The target is the sulfur carrier subunit of molybdopterin synthase from an unclassified Chryseobacterium. The site on it consists mainly of strand residues and adjoining loops, with a few helical residues. The binder is an antibody Fv.

Target sequence: MKIKLNYYGKLTEITKKSSEKIDVEEMNVKSLKEKLGELYQSFRDITYQFAENNTMLEDKDVIQSEELDVFPPFSGG

Starting Fv: VH: QVQLVQSGAEVKKPGSSVKVSCKASGYTFSNNFIHWVRQAPGQGLEWMGVILLVFGFADYNQRFKGRVTITADESTSTAYMELSSLRSEDTAVYYCARLMFRKDDKLYWGQGTLVTVSS VL: DIVMTQTPLSLSVTPGQPASISCRSSRSLLDSAGNPLLHWYLQKPGQSPQLLIYKASKLDIGVPDRFSGSGSGTDFTLKISRVEAEDVGVYYCSQIGKNSLTFGQGTKLEIK

This is the structural model for those sequences.
Amino acid sequence: MKIKLNYYGKLTEITKKSSEKIDVEEMNVKSLKEKLGELYQSFRDITYQFAENNTMLEDKDVIQSEELDVFPPFSGG
Amino acid sequence: QVQLVQSGAEVKKPGSSVKVSCKASGYTFSNNFIHWVRQAPGQGLEWMGVILLVFGFADYNQRFKGRVTITADESTSTAYMELSSLRSEDTAVYYCARLMFRKDDKLYWGQGTLVTVSS
Amino acid sequence: DIVMTQTPLSLSVTPGQPASISCRSSRSLLDSAGNPLLHWYLQKPGQSPQLLIYKASKLDIGVPDRFSGSGSGTDFTLKISRVEAEDVGVYYCSQIGKNSLTFGQGTKLEIK
């Protein structure tokens, strides 16, 4: 099962790309976070969020779209 | 069709702060990136930061870390850039520029706001 | 961070003569679909920047066809086949990421 991820902010420096398609075993946030932590060590140590159709996803959520946006932790001024 | 209107020119003393506004019309405000770019006299374009209100996302050029704050007010369709601890080298024209989220990659620029920092 | 390097930084051209401006990025600007996310802007005197070319080679609406862009990956070129007086200004290459902008230093074009 493939999901297209669009990376924002400093996440592009971690991945070295603006987007990619990722294979996951299950269409849920927990599985996707586990996969990203396997692909990129830095994702294990930072807080980041997925958005689906203008809605932020929680760790317990099921993914219903084939495309997500990935936002880094909020950076205060 | 899309218009960005910025606040007027300002003269500031070193050590003070400036807050430049950027009012948008003709489109939905919350799902657009609003970027801030400055240009010192005779110099190039320098990206300062961005806000995307619909996701509460903001990010900043590391060179301005700790001095710049970008905010937005959806009810008035206005973005703000505040630069603190002003120095003479902060004298520049400050632009806001809009980029539609998940749409075309064309920037729409405001008219620019001259900020002069002098004693 | 991406660094964009333009050459030359200044160009004086006789009207009717060609001009060429190079832009090099510190890393590839290709997206996952293979599109080069490199754009060219012209800032005429006293004006905000205006788009000329997007995705390395596509002319924005209303841009004369004497402008052209080429390149992919890290090396890009803007060409003007015949420079006219209205082409005076500073040319910037730019990358537009998902949430950031990077600009080259600019190339000032003047008529001699």
């Amino acid at each position: 099962m493939k999901i297209k991820l669009n990376y924002y902010g400093k996440l592009t420096e971690i991945t070295k790309k603006s987007s990619e398609k990722i294979d996951v075993e299950e269409m849920n946030v927990k599985s996707l976070k586990e996969k990203l932590g396997e692909l990129y060590q830095s994702f294990r140590d930072i807080t980041y969020q997925f958005a689906e159709n203008n809605t932020m996803l929680e760790d317990k959520d099921v993914i219903q779209s084939e495309e997500l946006d990935v936002f880094p932790p909020f950076s205060g001024g | 069709q899309v218009q960005l209107v910025q606040s007027g020119a300002e003269v500031k003393k070193p050590g003070s702060s400036v807050k430049v506004s950027c009012k948008a019309s003709g489109y939905t405000f919350s799902n657009n990136f609003i970027h801030w770019v400055r240009q010192a006299p005779g110099q190039g374009l320098e990206w300062m930061g961005v806000i995307l209100l619909v996701f509460g996302f903001a990010d900043y050029n590391q060179r301005f870390k700790g001095r710049v704050t970008i905010t937005a007010d959806e009810s008035t369709s206005t973005a703000y850039m505040e630069l603190s601890s002003l120095r003479s080298e902060d004298t520049a024209v400050y632009y806001c520029a809009r980029l539609m989220f998940r749409k075309d990659d064309k920037l729409y620029w405001g008219q620019g706001t001259l900020v002069t920092v002098s004693s | 961070d991406i660094v964009m390097t333009q050459t030359p930084l200044s160009l004086s051209v006789t009207p009717g003569q060609p001009a060429s401006i190079s832009c090099r990025s510190s890393r590839s600007l290709l997206d996952s679909a293979g599109n080069p996310l490199l754009h060219w802007y012209l800032q005429k005197p006293g004006q905000s920047p205006q788009l000329l070319i997007y995705k390395a080679s596509k002319l924005d609406i209303g841009v004369p066809d004497r402008f052209s862009g080429s390149g992919s990956g890290t090396d890009f070129t803007l060409k003007i086949s015949r420079v006219e007086a209205e082409d005076v200004g500073v040319y910037y290459c730019s990358q537009i990421g998902k949430n950031s902008l990077t600009f080259g230093q600019g190339t000032k074009l003047e008529i001699k």

The site includes K4, N6 to K10, T12, E13, K16, S18 to K21, A51, N53 to M56, E67 to D69, F71 and P72. Binder residues are marked VH or VL and numbered sequentially along each chain; unmarked residues are the target's. Every structure and effect on binding described here comes from computation, and none has been measured. The starting Fv, the first incumbent, has no reliably predicted pose.

The mutant VH L52Y/R102L scores below the starting Fv and is discarded. Neither is placed reliably on the target, so contacts cannot explain the difference.

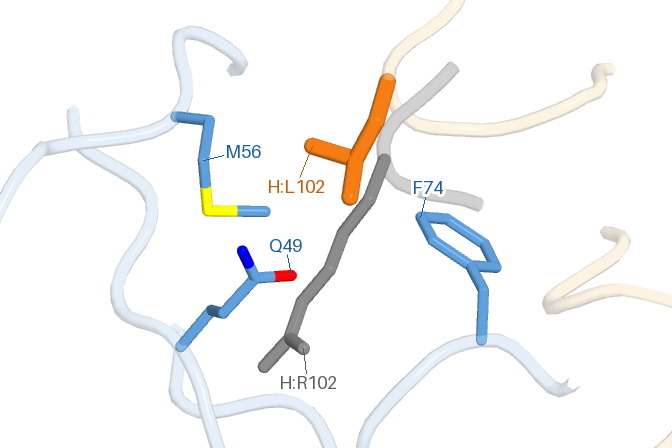
VH R102L near Q49, M56 and F74, with the old binder overlaid on the new pose (old side chain gray, new orange, target blue). In every panel, a dashed line is a polar contact in that particular model; the text counts only contacts that most of the models share.

For VH F55R/G56A with VL R27L/D31S, the predicted effect is negative. These CDR-H2 and CDR-L1 changes leave the pose uncertain and are not kept.

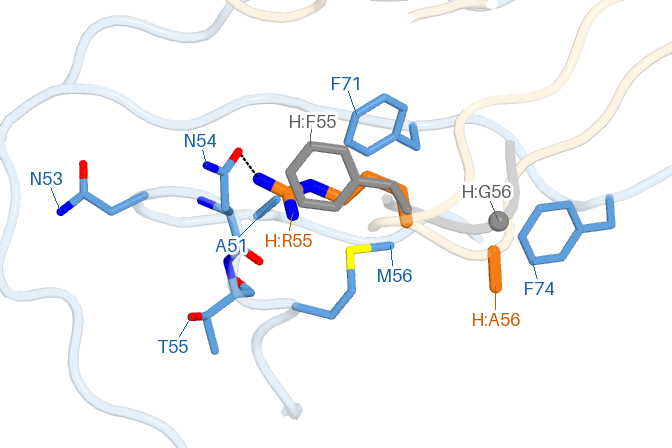
VH F55R/G56A beside A51, N53 to M56, F71 and F74.

VH F55S/D59G with VL K98P/N99R is predicted to bind more weakly. Again there is no dependable interface to interpret, and the starting Fv remains the incumbent.

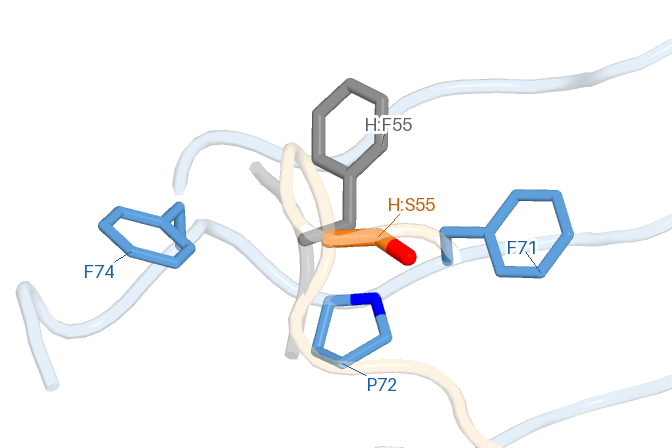
VH F55S near F71, P72 and F74, with the old binder overlaid on the new pose.

VL S32A/A33D scores far above the starting Fv and becomes the incumbent. A well-defined pose emerges. In CDR-L1, VL A32 rests against K4, S19 and E20 and makes a backbone hydrogen bond to S19, while VL D33 forms salt bridges with K4 and K21. A carboxylate between these strand lysines plausibly anchors the loop, although the mutations are not tested separately.

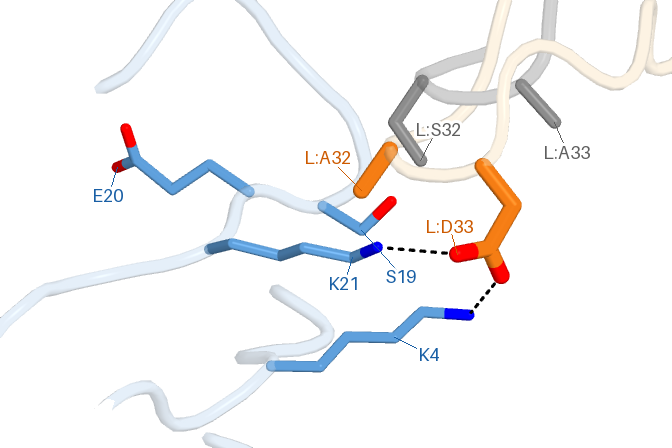
VL S32A/A33D with K4, S19, E20 and K21.

VH A58V/R102N with VL A32K/D33L has a strongly negative predicted effect, and the pose becomes uncertain. The replaced VH residues only graze S75 and N54, respectively. The VL changes are the likelier cause, since they remove the bridging acid and add a positive charge beside the target's lysines.

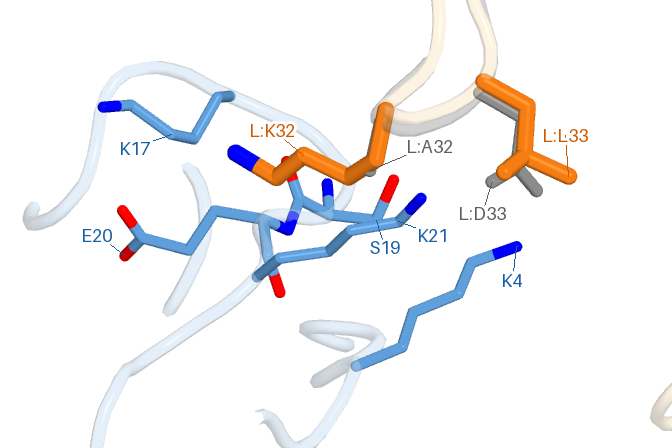
VL A32K/D33L overlaid on the earlier pose, near K4, K17 and S19 to K21.

VH F57N/F101I is predicted to bind much more weakly. In the incumbent, VH F57 lies against F71 and P72, and VH F101 against D69; the mutant has no reliable pose. Lost aromatic packing is a reasonable explanation, but neither ring can be singled out.

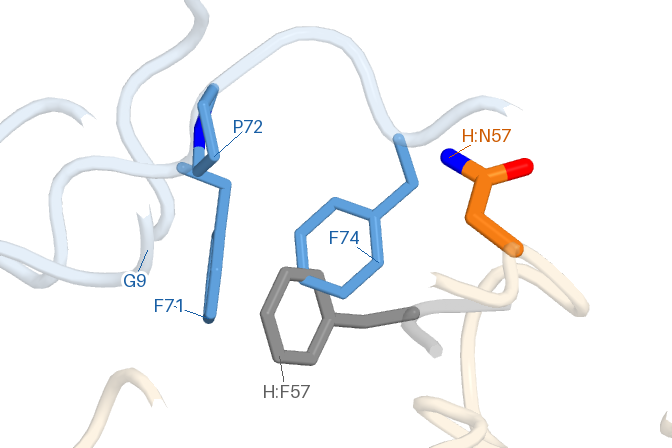
VH F57N with G9, F71, P72 and F74.

VH F55V with VL R27L scores below the incumbent. VH F55 spans A51, N54, T55, M56 and F71, whereas valine reaches only M56 and F71. VL L27 loses the arginine's faint contact with T12 and K16. New packing of VH F101 on N54 and VH R102 on E67 apparently fails to compensate.

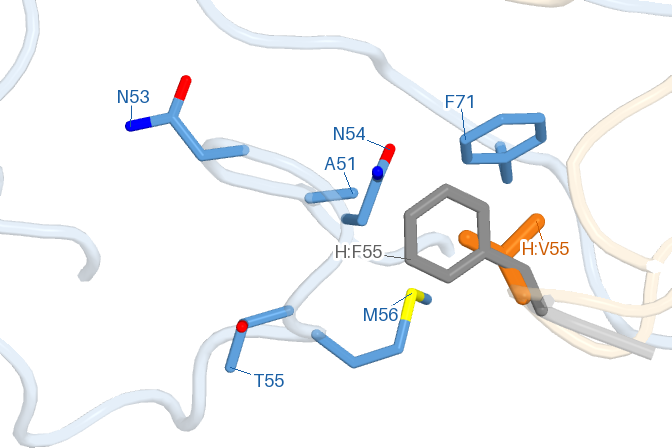
VH F55V against A51, N53 to M56 and F71.

VH A58I with VL R27D scores about level with the incumbent, which stays. VH I58 makes a backbone hydrogen bond to S75, VH F57 reaches G9, and VH R102 engages E67, while VL D27 has no stable contact. The added contacts bring no net predicted benefit.

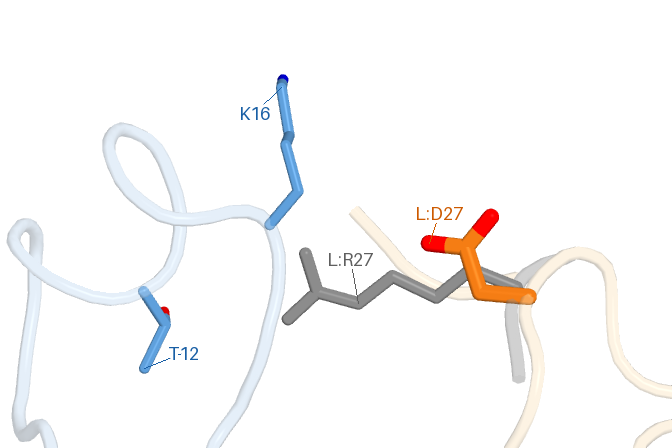
VL R27D near T12 and K16.

VH F33M/V54I with VL D33Y/N99D scores far below the incumbent and cannot be placed reliably. In the incumbent, VH F33 and VL N99 both lie against Y8, VL N99 hydrogen-bonds to the G9 backbone, and VH V54 grazes N54. Tyrosine cannot reproduce the salt bridges of VL D33 with K4 and K21, which is a likely cost, although the changes around Y8 may contribute.

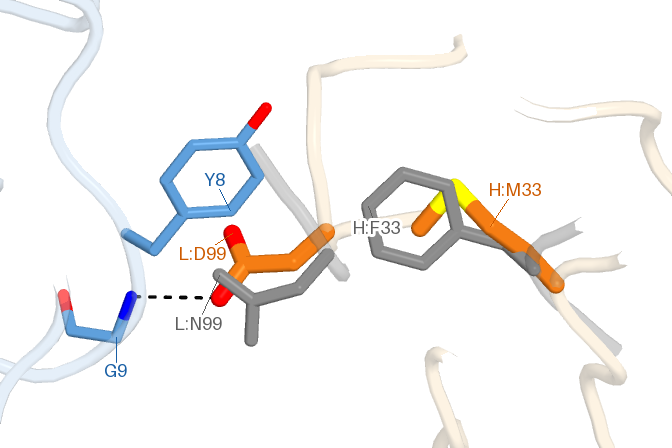
VL N99D and VH F33M with Y8 and G9.

VH M100K/K103D/D104P with VL K98G is predicted to bind more tightly, and all four mutations are carried forward. The CDR-H3 positions lack stable target contacts before and after. VL K98 packs against N6 and Y8, whereas glycine only brushes Y7, Y8 and S18, and VH F55 loses T55. Contacts therefore do not explain the gain; altered loop conformation is one possibility.

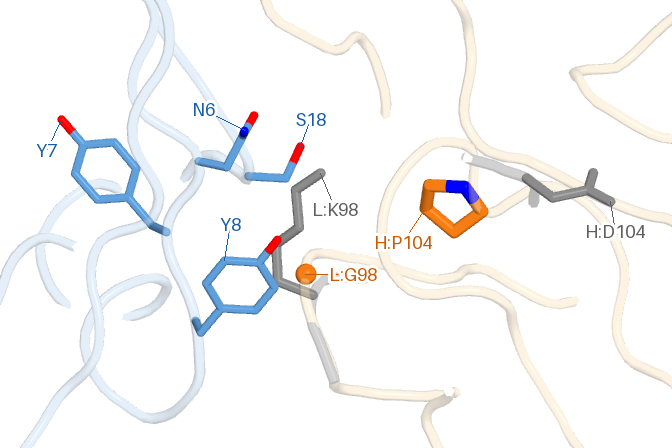
VL K98G and VH D104P, shown with N6, Y7, Y8 and S18.

For VH F101L with VL G97V, the predicted effect is roughly neutral, and neither is kept. VH F101 now covers Y8, D69 and F71, of which leucine retains only Y8. VL V97 packs against T12 and S18, where glycine only skims S18. Elsewhere, VH R102 gains a hydrogen bond to the E67 backbone and VL A32 loses K4. Gains and losses may cancel.

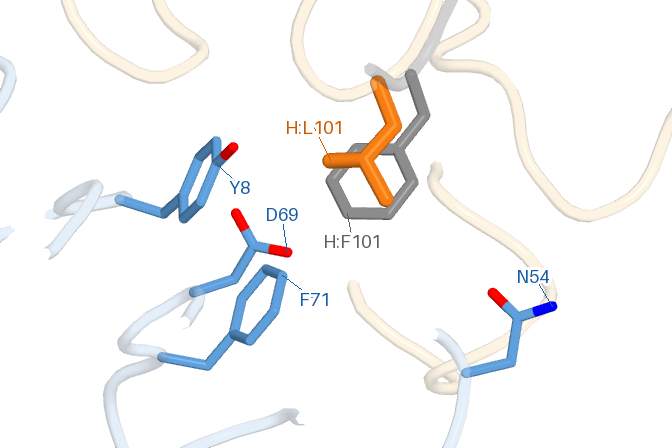
VH F101L with Y8, N54, D69 and F71.

VH V54N with VL N99A scores above the incumbent and replaces it. The new VH asparagine lightly touches the target's N54, where valine has no persistent contact. VL A99 gives up the hydrogen bond to G9 and only grazes Y8, but VL G98 now bonds to G9 backbone to backbone. VH F57 gains Y8 and G9, while it and VH F55 lose F74. The smaller VL side chain may allow a closer fit around G9, though it is not tested alone.

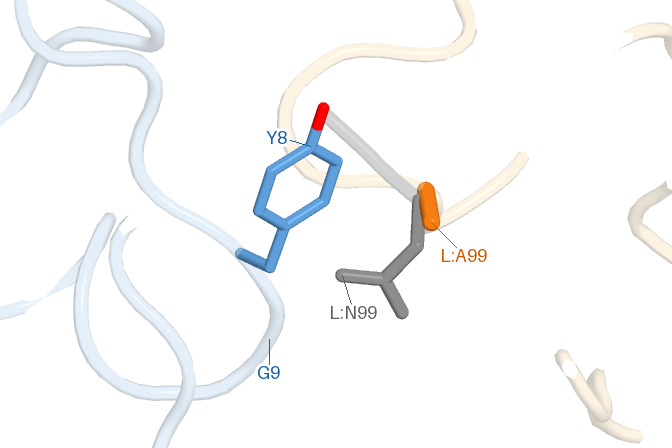
VL N99A beside Y8 and G9.

The predicted effect of VH A58L with VL S100R is positive, and both are retained. VL S100 has no stable partner, whereas arginine lies along G9 and K10. VL R27 also gains a hydrogen bond to the T12 backbone. VH L58 loses the backbone hydrogen bond that alanine makes to S75 in the incumbent, so the arginine's reach seems the likelier source of the gain.

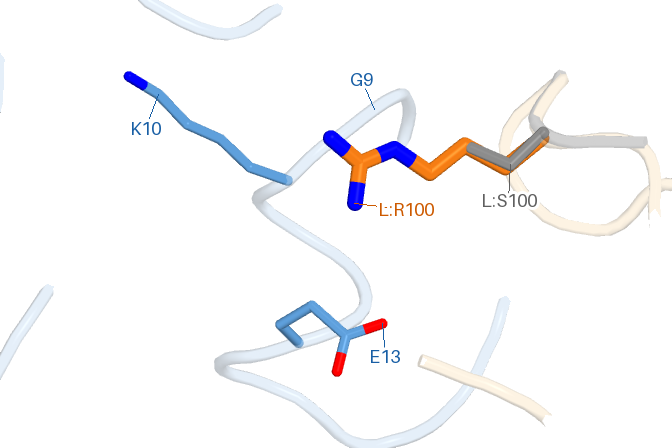
VL S100R with G9, K10 and E13.

VH K106S with VL K58N leaves predicted binding essentially unchanged and is not adopted. Neither position engages the target consistently before or after, which fits the lack of effect.

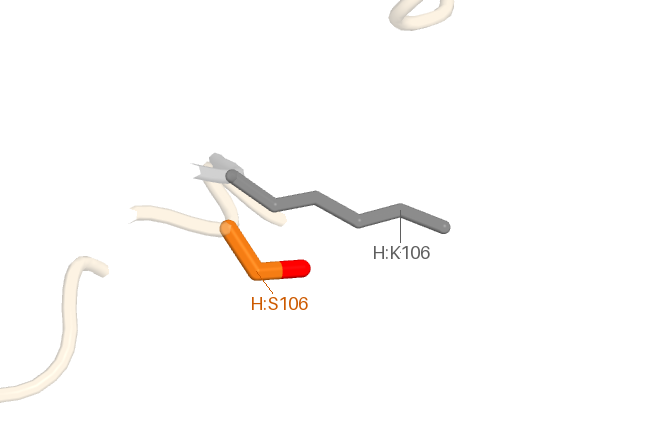
VH K106S, with no target residue near enough to draw.

VH F55N/L58F/D59N with VL G98R is predicted to bind far more weakly, and the pose becomes uncertain. Asparagine replaces the VH F55 ring that covers A51, N54, M56 and F71, and arginine may crowd the backbone bond between VL G98 and G9. Either could account for the loss. The other positions are more peripheral: VH L58 has no stable contact, and VH D59 only brushes G9 and K10.

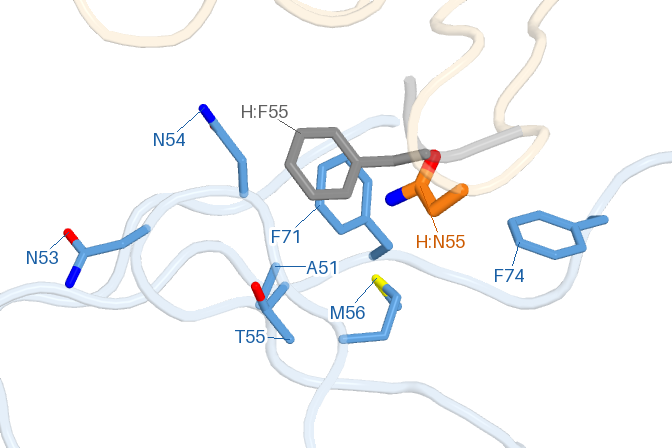
VH F55N beside A51, N53 to M56, F71 and F74.

VL L59R/G97V scores about the same as the incumbent and is not kept. VL position 59 makes no lasting contact with either side chain. VL V97 again turns a faint touch on S18 into packing against T12 and S18, with no evident benefit.

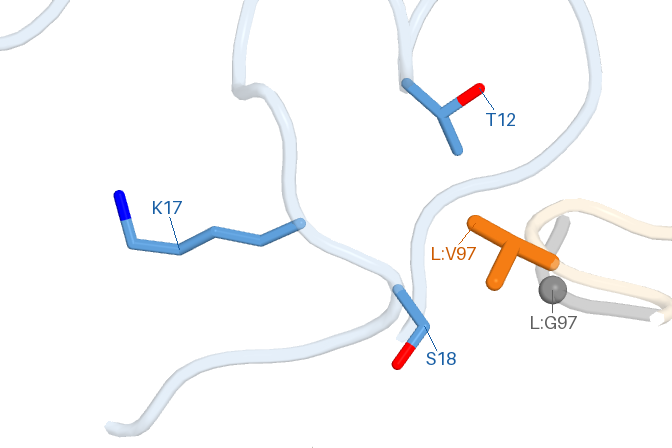
VL G97V near T12, K17 and S18.

VL L30V/G97V also has a near-neutral predicted effect, and the incumbent stays. VL V30 grazes S18, which leucine does not contact steadily, and VL V97 repeats its packing. A nonpolar group may gain little against the small polar side chains of T12 and S18.

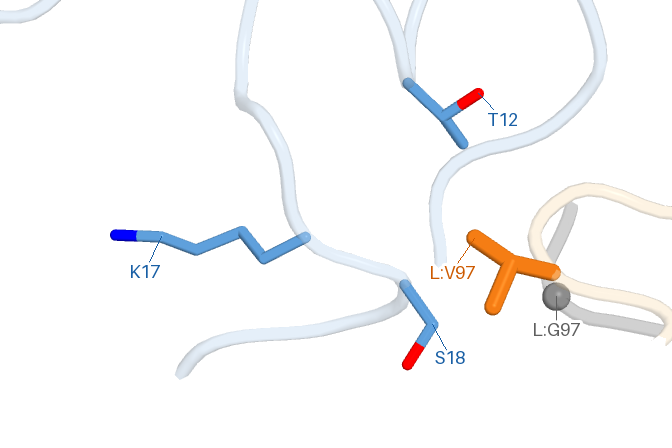
VL G97V with T12, K17 and S18.

VH F55V/F57L scores below the incumbent. Valine keeps M56 and F71 but loses A51 and N54, and leucine keeps P72 but loses Y8, G9 and F71. VH R102 also loses its packing against E67, while VH L58 gains G76. Smaller aliphatic side chains apparently cannot cover this surface as the rings do.

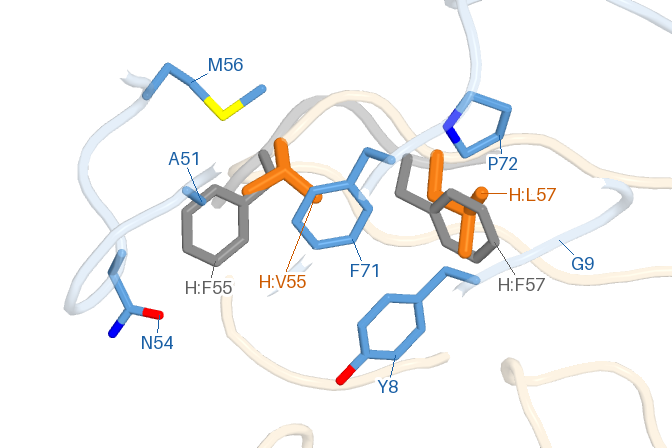
VH F55V/F57L with Y8, G9, A51, N54, M56, F71 and P72.

The best design carries VH V54N/A58L/M100K/K103D/D104P and VL S32A/A33D/K98G/N99A/S100R. It scores far above the starting Fv and has a confidently predicted interface.

Final Fv: VH: QVQLVQSGAEVKKPGSSVKVSCKASGYTFSNNFIHWVRQAPGQGLEWMGVILLNFGFLDYNQRFKGRVTITADESTSTAYMELSSLRSEDTAVYYCARLKFRDPDKLYWGQGTLVTVSS VL: DIVMTQTPLSLSVTPGQPASISCRSSRSLLDADGNPLLHWYLQKPGQSPQLLIYKASKLDIGVPDRFSGSGSGTDFTLKISRVEAEDVGVYYCSQIGGARLTFGQGTKLEIK

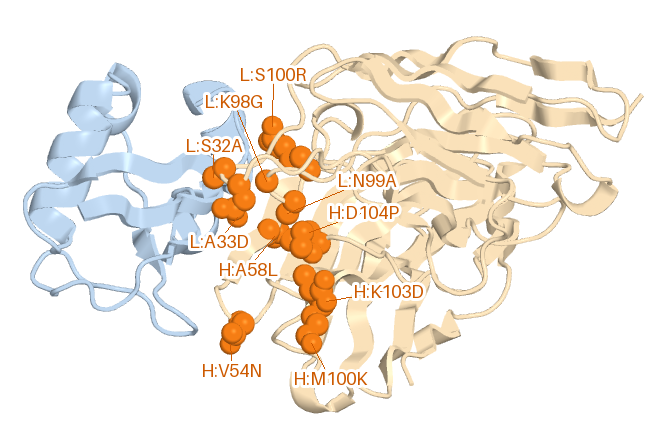
The final complex, with the target pale blue, the binder pale orange and side chains that differ from the start as orange spheres.

The predictions favor a binder that combines aromatic packing with complementary charges. Phenylalanines at VH 33, 55, 57 and 101, together with VH L52, cover the surface formed by Y8, M56, F71 and P72. The evidence for keeping a ring is strongest in CDR-H2, since leucine at VH 101 is tolerated alongside VL G97V. An acid at VL 33, next to a small residue at VL 32, pairs with K4 and K21. In the final model, VH R102 forms salt bridges with E67 and D69, and VL R27 with E13. In CDR-L3, the favored designs have glycine at VL 98 bonding to the G9 backbone, alanine at VL 99 and arginine at VL 100 along G9 and K10, although each arrives with other mutations.

The predictions disfavor mutants that put smaller or polar side chains at VH 55 and 57, remove the VL 33 acid, or place a bulky cation at VL 32 or 98. Extra packing against T12 and S18 from VL 97 brings no clear predicted gain.